A phenylalanine set in a helix, close to an isoleucine and a pair of alanines, is the landmark of this site on the COX assembly mitochondrial protein from Zoopagales. The binder is a nanobody, numbered sequentially along its chain. All structures and binding outcomes here are computed predictions, with no measurement behind them.

Target: MHTLTRQEEEQLLTEFQKRARKHCDPAIKAFADCATGRTVSVIWACRPLQREMNACLKSYGESGELERMKLELLRQKRARAAAASQASTAETRSE

Starting nanobody: EVQLVESGGGVVQPGGSLRLSCVASRIDLFSFAIAWYRQTPGNQRDWLATIFAFGPAKYADSVKGRFTVSRDNAKNTVYLQMNSLRPEDTALYYCRDFDGDYWGQGTLVTVSS

Predicted starting complex, target first:
């Protein structure tokens, strides 16, 4: 109950990737524009832009954002469980 | 340094299919471009395909339409799906960080009748 299910972990990763995309959008767009319409030449011609995109994404991953998102979801699950327990306890005391 | 392990090689008949795996154990592959190469005896390693963090995957003309690269970030794995295999696809297959210098041991694919 106070751990994430596999489905919850997959949803967190999806949301994290959305946030990373937004954060690094200028670098991602620069690479995508360079790669559009190219074939093998993307390996050479777009390599600096590919490296910049990867660096931005790596820096975002190293920011601890995914861990913060995981802890917040766990905090919410724990708070809901505690509220349900407190409601049951308060009901008993009123009697 | 990114260290990746190739697996899934084997012996298949012409026209067959095989899926190779490229697994990292200590880093998340989400931010990496991962490339597949192959090598036949006496030759240099040939680039086959690259999957980027974002944007379209790219393929060498020799495998376009037959090979597909994909990633599963939850399993920290990149795959190479090889269809319509031919005897000339017989080689040692490698995956590598596109920007890196590390070569693993590779996984052997043999296509013969």

That landmark is target Phe31, which the nanobody meets with CDR2. CDR1 lies against target Phe16 and Leu57, CDR3 faces target Arg47 and Arg51, and framework Trp47 rests on target Val40 and Ile43. The starting nanobody is the initial working design, and each new design is built on and compared with the working design of the moment.

The first design combines F52L and D99E. Binder Phe52 in CDR2 packs against target Phe31 and Gln50, while Asp99 in CDR3 forms salt bridges with target Arg47 and Arg51 and a hydrogen bond to Gln50. Predicted affinity decreases sharply, and no reliable pose emerges. Leucine gives up ring-to-ring packing and glutamate moves the charge outward; either could be responsible.

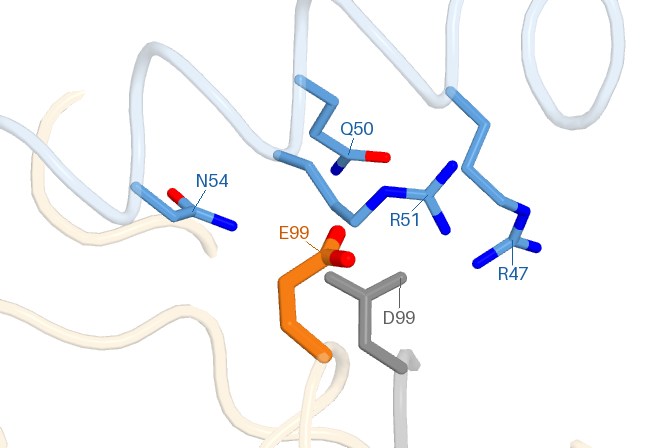
D99E beside target Arg47, Gln50, Arg51 and Asn54, with the old side chain gray, the new one orange and target residues blue. Here and below, any dashes link polar atoms that lie close in one sampled model; only those that persist from model to model count as bonds in the text.

Next come F32T and K58Q. Binder Phe32 in CDR1 only grazes target Asn54; Lys58 in CDR2 hydrogen-bonds to the backbone of target Ala35 and Arg38 and leans on Val42. Predicted affinity is essentially unchanged, and neither substitution is kept. Thr32 remains peripheral and Gln58 packs on target Val42 and Ile43, suggesting that the lysine's hydrogen bonds are replaceable.

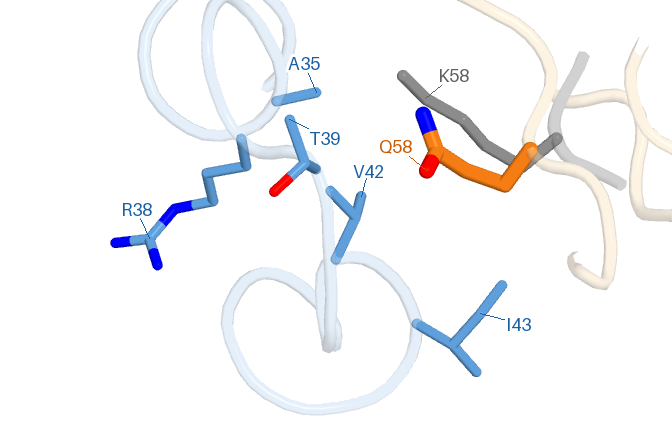
K58Q near target Ala35, Arg38, Val42 and Ile43.

F52M and A53R alter neighbors in CDR2: the ring on target Phe31 and an alanine that skims target Met53, Asn54 and Leu57. The pair is expected to reduce affinity greatly. No placement is dependable, perhaps because methionine lacks a flat face or because arginine brings bulk and charge to a largely nonpolar spot.

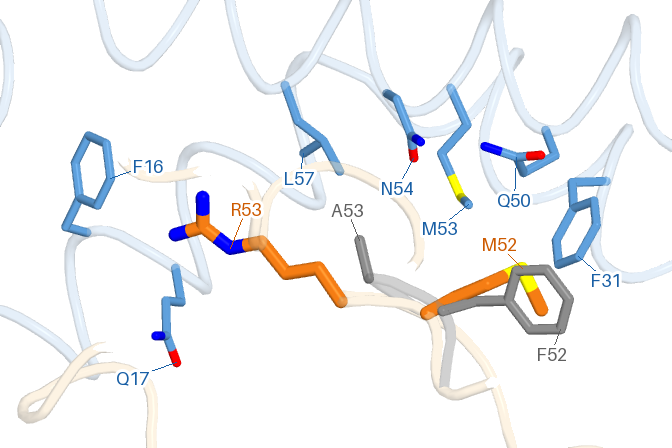
F52M and A53R overlaid on the earlier pose, near target Phe31, Gln50, Met53, Asn54 and Leu57.

F30D replaces the CDR1 ring lying on target Phe16, Gln17, Ala20 and Leu57. With it, F98E replaces a CDR3 ring that packs on target Ile43 and Arg47 and bonds to the latter through its own backbone. Predicted affinity decreases steeply, leaving the pose uncertain. Both lose aromatic packing, and a carboxylate seems especially ill suited to the patch around Phe16.

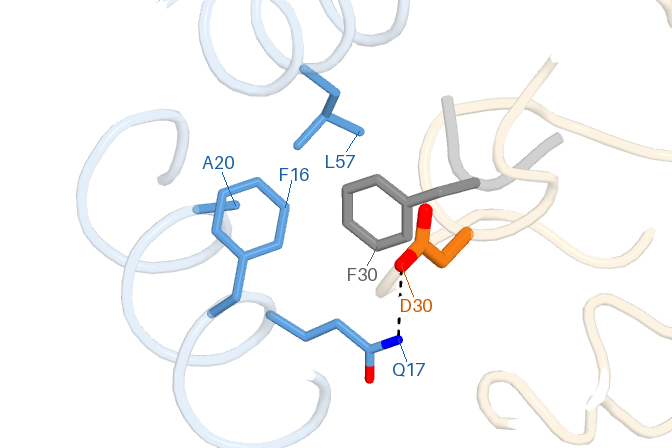
F30D among target Phe16, Gln17, Ala20 and Leu57.

A53Y and Y59L involve lightly engaged CDR2 residues, Ala53 near target Leu57 and Tyr59 at the edge of target Val40. Together they are expected to reduce affinity. There is no trustworthy pose, and such faint original contacts do not explain the loss.

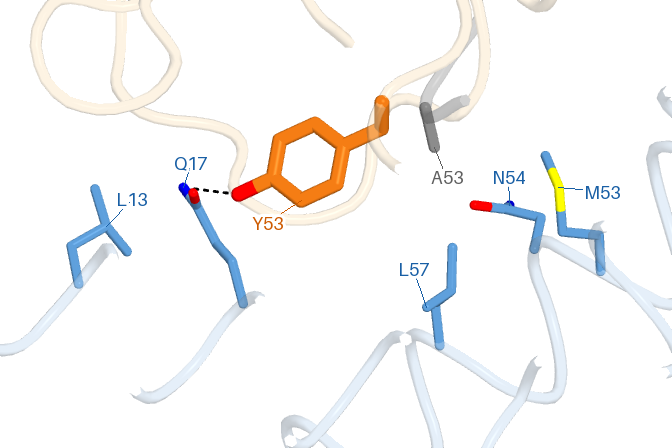
A53Y near target Gln17, Met53, Asn54 and Leu57.

Another design joins F30G, F32L, K58R and F98E. These replace the binder's contacts with the target's Phe16 patch, Asn54, the Ala35 and Arg38 backbone, and Ile43 and Arg47, respectively. Predicted affinity decreases and the binding mode is unresolved. Losing the rings at 30 and 98 together is a plausible cause, though none of the four is isolated.

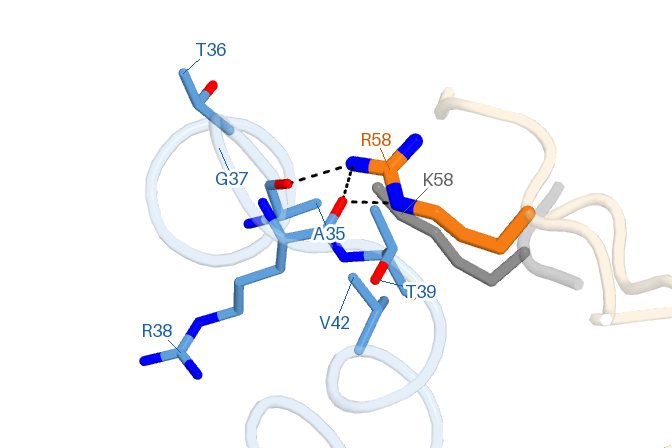
K58R beside target Ala35, Thr36, Arg38 and Val42.

K58Y and D99Q remove two binder charges, the lysine bonded to the target backbone and the aspartate paired with target Arg47 and Arg51. The combination is expected to reduce affinity, and it yields no firm pose. Glutamine cannot form salt bridges, although tyrosine's bulk may also contribute.

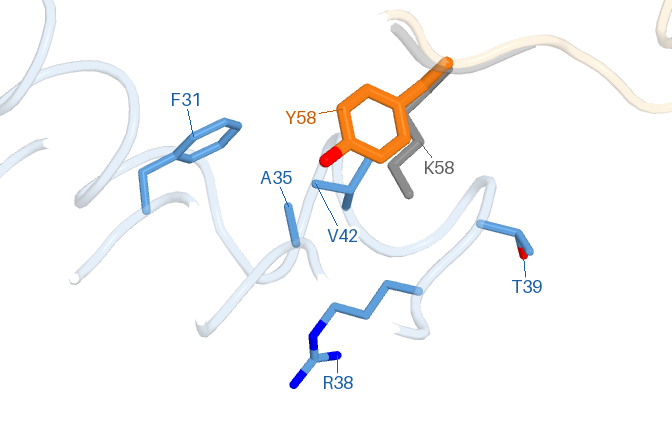
K58Y overlaid on the earlier pose, near target Phe31, Ala35, Arg38 and Val42.

G55Y adds a side chain at a CDR2 position with no steady target contact, while F98Y adds a hydroxyl to the ring on target Ile43 and Arg47. Predicted affinity increases, and this becomes the working design. Tyr55 covers target Phe31, Ala32 and Ala35 and hydrogen-bonds to Thr36. Tyr98 bonds to the backbone of target Val42 and packs on Val42, Ile43, Arg47 and Gln50. Each tyrosine combines packing with hydrogen bonding, so both may help.

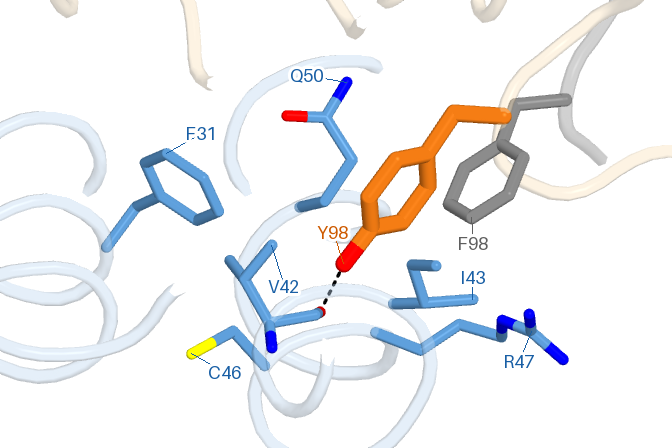
F98Y among target Val42, Ile43, Arg47 and Gln50.

S31N and F32T change CDR1, where Ser31 now hydrogen-bonds to target Asn54 and touches Leu57, and Phe32 rests on target Lys58. A large decrease in predicted affinity follows, without a credible pose. Asparagine may disturb the serine's bonding, but F32T, tolerated earlier, now removes a real contact too.

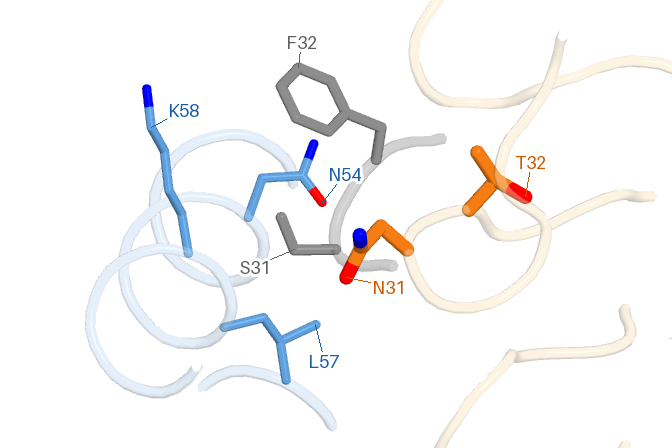
S31N and F32T beside target Asn54, Leu57 and Lys58.

F52L returns alongside Y98F, replacing the ring on target Phe31 and Val42 and removing the hydroxyl near the Val42 backbone. This is expected to reduce affinity markedly, and the pose is indeterminate. Since the starting nanobody binds in the model with Phe98, suspicion falls more on Leu52.

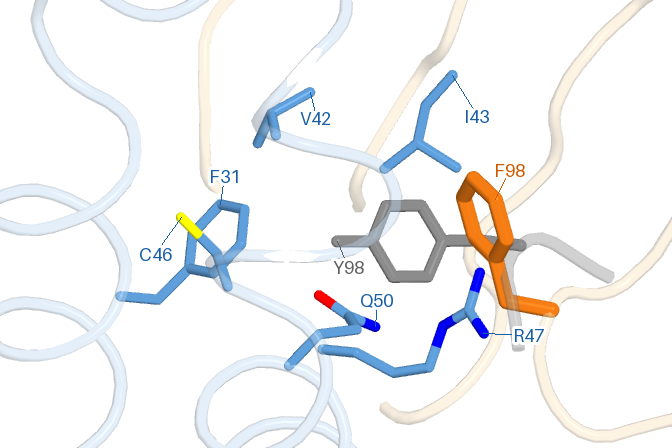
Y98F overlaid on the earlier pose, near target Val42, Ile43, Arg47 and Gln50.

With F32Y and D99S, the ring on target Lys58 gains a hydroxyl and the partner of target Arg47 and Arg51 loses its charge. Predicted affinity decreases heavily. No convincing complex is modelled, and the lost salt bridges are the likelier explanation.

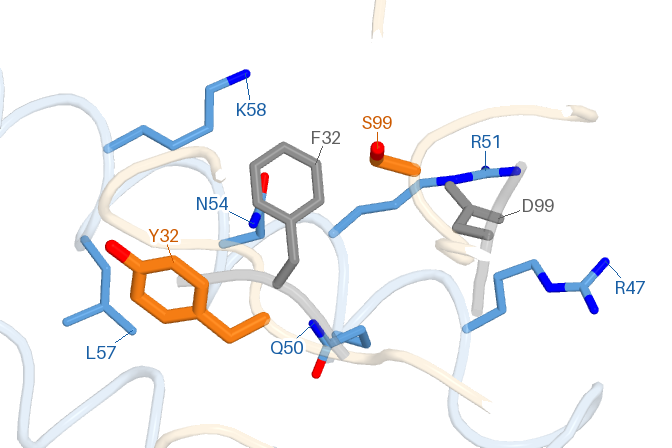
D99S and F32Y overlaid on the earlier pose, near target Arg47, Arg51, Asn54 and Lys58.

F52R and Y98K put positive charges in place of the rings on target Phe31 and on the stretch from Val42 to Gln50. They are expected to reduce affinity severely, with no settled pose. Arginine probably suits the nonpolar contact poorly, and lysine may be repelled by target Arg47.

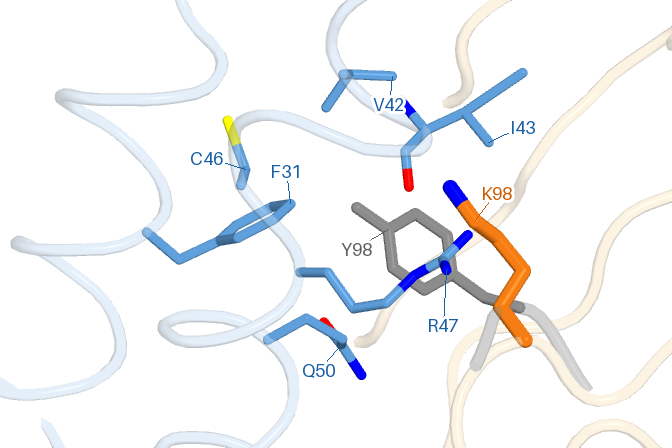
Y98K overlaid on the earlier pose, near target Val42, Ile43, Arg47 and Gln50.

F30W, F52Q, F54Y and D99Y arrive together. Binder Phe30 touches target Phe16 and Leu57, Phe52 touches Phe31 and Val42, Phe54 sits among Gln17, Arg21, Ile28 and Leu57, and Asp99 pairs with Arg47 and Arg51. Predicted affinity decreases drastically. With all three loops changed and no reliable pose, the cause cannot be assigned.

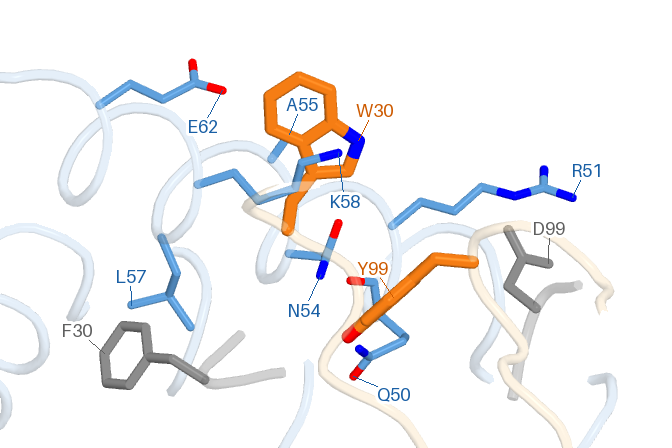
D99Y and F30W overlaid on the earlier pose, with target Gln50, Arg51, Asn54, Leu57 and Lys58.

F30Q and F32E make CDR1 more polar, replacing the ring on target Phe16 and Leu57 and the ring on target Lys58. Predicted affinity decreases. Glu32 forms a salt bridge with that lysine, but Gln30 merely brushes target Leu13, Phe16 and Gln17. An exposed ion pair apparently does not repay the lost packing.

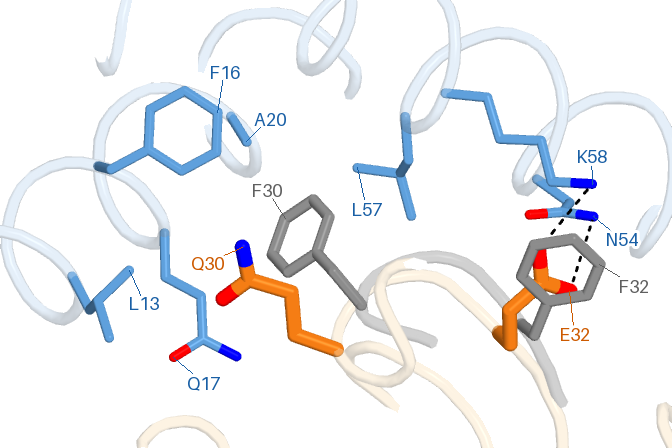
F30Q and F32E near target Leu13, Phe16, Gln17, Leu57 and Lys58.

F30M, S31F, A33T and K58I make up the next design. Binder Phe30 lies on target Phe16 and Leu57, Ser31 bonds to Asn54, Ala33 touches Gln50, and the binder's lysine bonds to the Ala35 and Arg38 backbone. The set is expected to enhance affinity, and all four enter the working design.

The pose shifts. Binder Phe31 spreads over target Phe16, Gln17, Ala20, Leu57 and Gly61, with Met30 alongside on Leu13, Phe16 and Gln17. Thr33 bonds to target Asn54, Ile58 packs on Val42 and Ile43, and Asp97 gains a salt bridge to target Lys58. Fuller coverage of the nonpolar patch may explain the gain, though no single substitution can claim it.

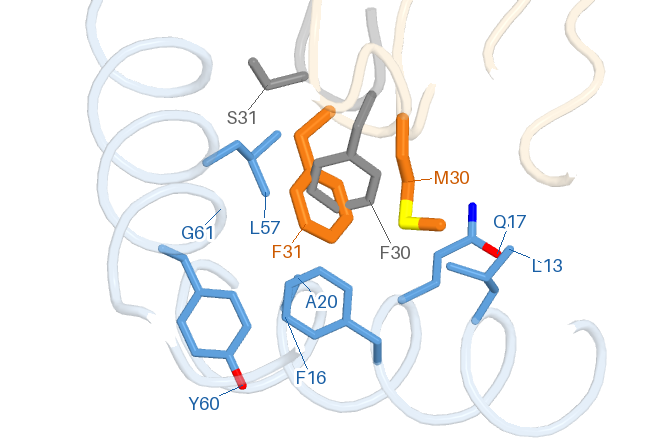
S31F and F30M against target Leu13, Phe16, Gln17, Ala20, Leu57 and Gly61.

F52L and F54G remove two CDR2 rings, one on target Phe31 and Gln50, the other among target Gln17, Arg21, Ile28 and Leu57. Predicted affinity decreases by a wide margin, and the pose is undefined. Leucine covers less surface and glycine presumably leaves a hole.

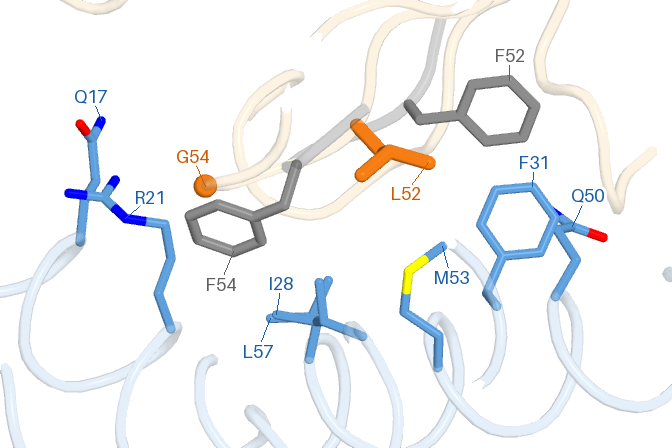
F52L and F54G near target Arg21, Ile28, Phe31, Gln50 and Leu57.

D28F and Y98D exchange acidic and aromatic character between the loops. Asp28 in CDR1 scarcely reaches target Leu66, while Tyr98 now packs on target Arg47 and Gln50 and bonds to Arg47 through its backbone. The pair is expected to enhance affinity and joins the working design.

Phe28 packs on target Phe16, Gly61 and Leu66. Asp98 keeps the backbone bond, adds a salt bridge to Arg47 and hydrogen-bonds to Gln50, while binder Asp99 trades Arg47 for target Lys58. Both new side chains appear to match their surroundings, so the credit cannot be divided.

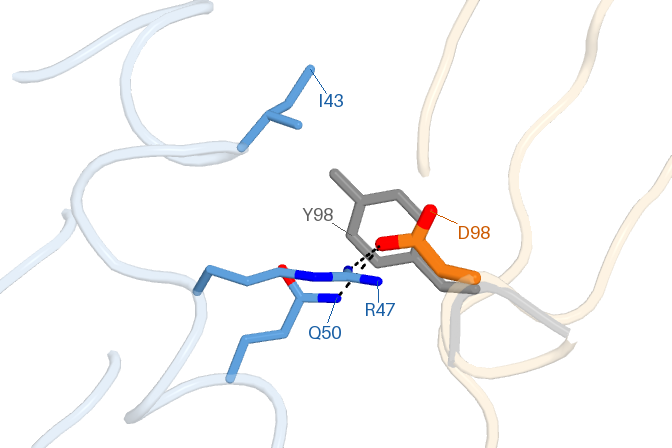
Y98D beside target Ile43, Arg47 and Gln50.

F31I replaces the binder ring spanning target Phe16, Gln17, Ala20, Leu57, Tyr60 and Gly61. It comes with Y55M, at the tyrosine that covers target Phe31, Ala32 and Ala35 and bonds to the Ala35 backbone. Predicted affinity decreases substantially. Ile31 reaches only target Phe16 and Leu57, and Met55 packs on target Phe31 and Met53 without the hydrogen bond. Being nonpolar is seemingly insufficient without a ring's breadth.

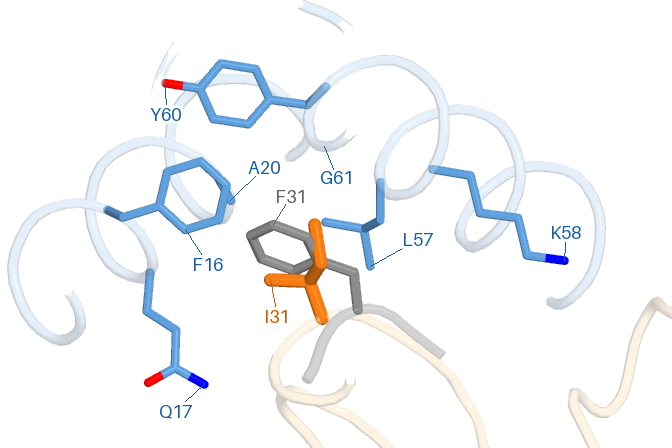
F31I among target Phe16, Gln17, Ala20, Leu57, Tyr60 and Gly61.

F31N replaces that same CDR1 ring, and D98E lengthens the acid bound to target Arg47 and Gln50. These substitutions are expected to reduce affinity greatly. Asn31 touches only target Leu57, and binder Phe28 loses Phe16. Glu98 retains the salt bridge but neither hydrogen bond. Both thinner packing and a poorer fit for the longer acid may contribute.

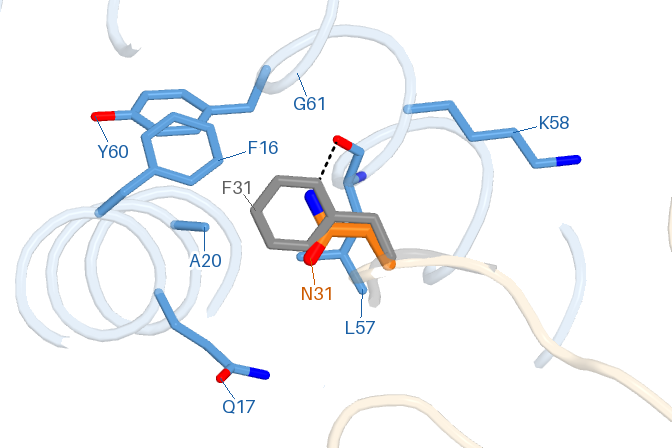
F31N among target Phe16, Gln17, Ala20, Leu57, Tyr60 and Gly61.

The best design overall carries D28F, F30M, S31F, A33T, G55Y, K58I and F98D. Its predicted affinity is far higher than the starting nanobody's, and its interface is modelled with confidence.

Final nanobody: EVQLVESGGGVVQPGGSLRLSCVASRIFLMFFTIAWYRQTPGNQRDWLATIFAFYPAIYADSVKGRFTVSRDNAKNTVYLQMNSLRPEDTALYYCRDDDGDYWGQGTLVTVSS

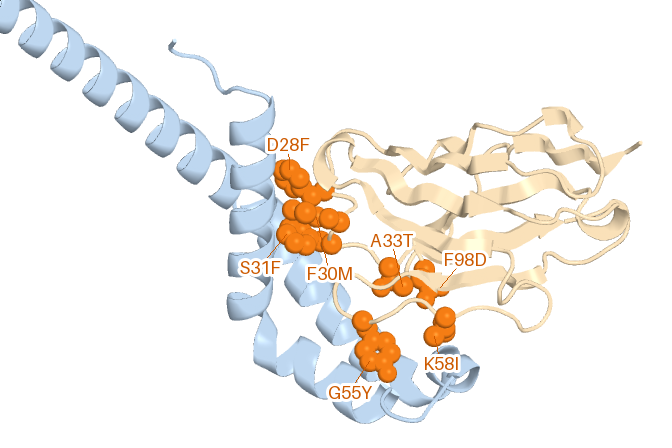
The final complex, with the target pale blue, the binder pale orange and side chains that differ from the start as orange spheres.

The predictions favor broad aromatic coverage of two target patches, with acids facing the basic residues. For the patch around target Phe16, Leu57 and Leu66, they favor phenylalanines at binder 28 and 31, with methionine at 30. Around target Phe31 and Ile28, they favor Phe52, Phe54 and Tyr55. Short acids at binder 97 to 99 suit target Arg47 and Lys58, while Thr33 bonds to target Asn54, and Trp47 and Ile58 cover target Ile43.

The changes to avoid are polar residues at binder 30, smaller replacements for the rings at 31, 54 and 55, and lysine or glutamate at 98. Every design that replaces binder Phe52 or Asp99 also loses predicted affinity. These substitutions are all tested in combination, so the patterns are firmer than the verdict on any one residue.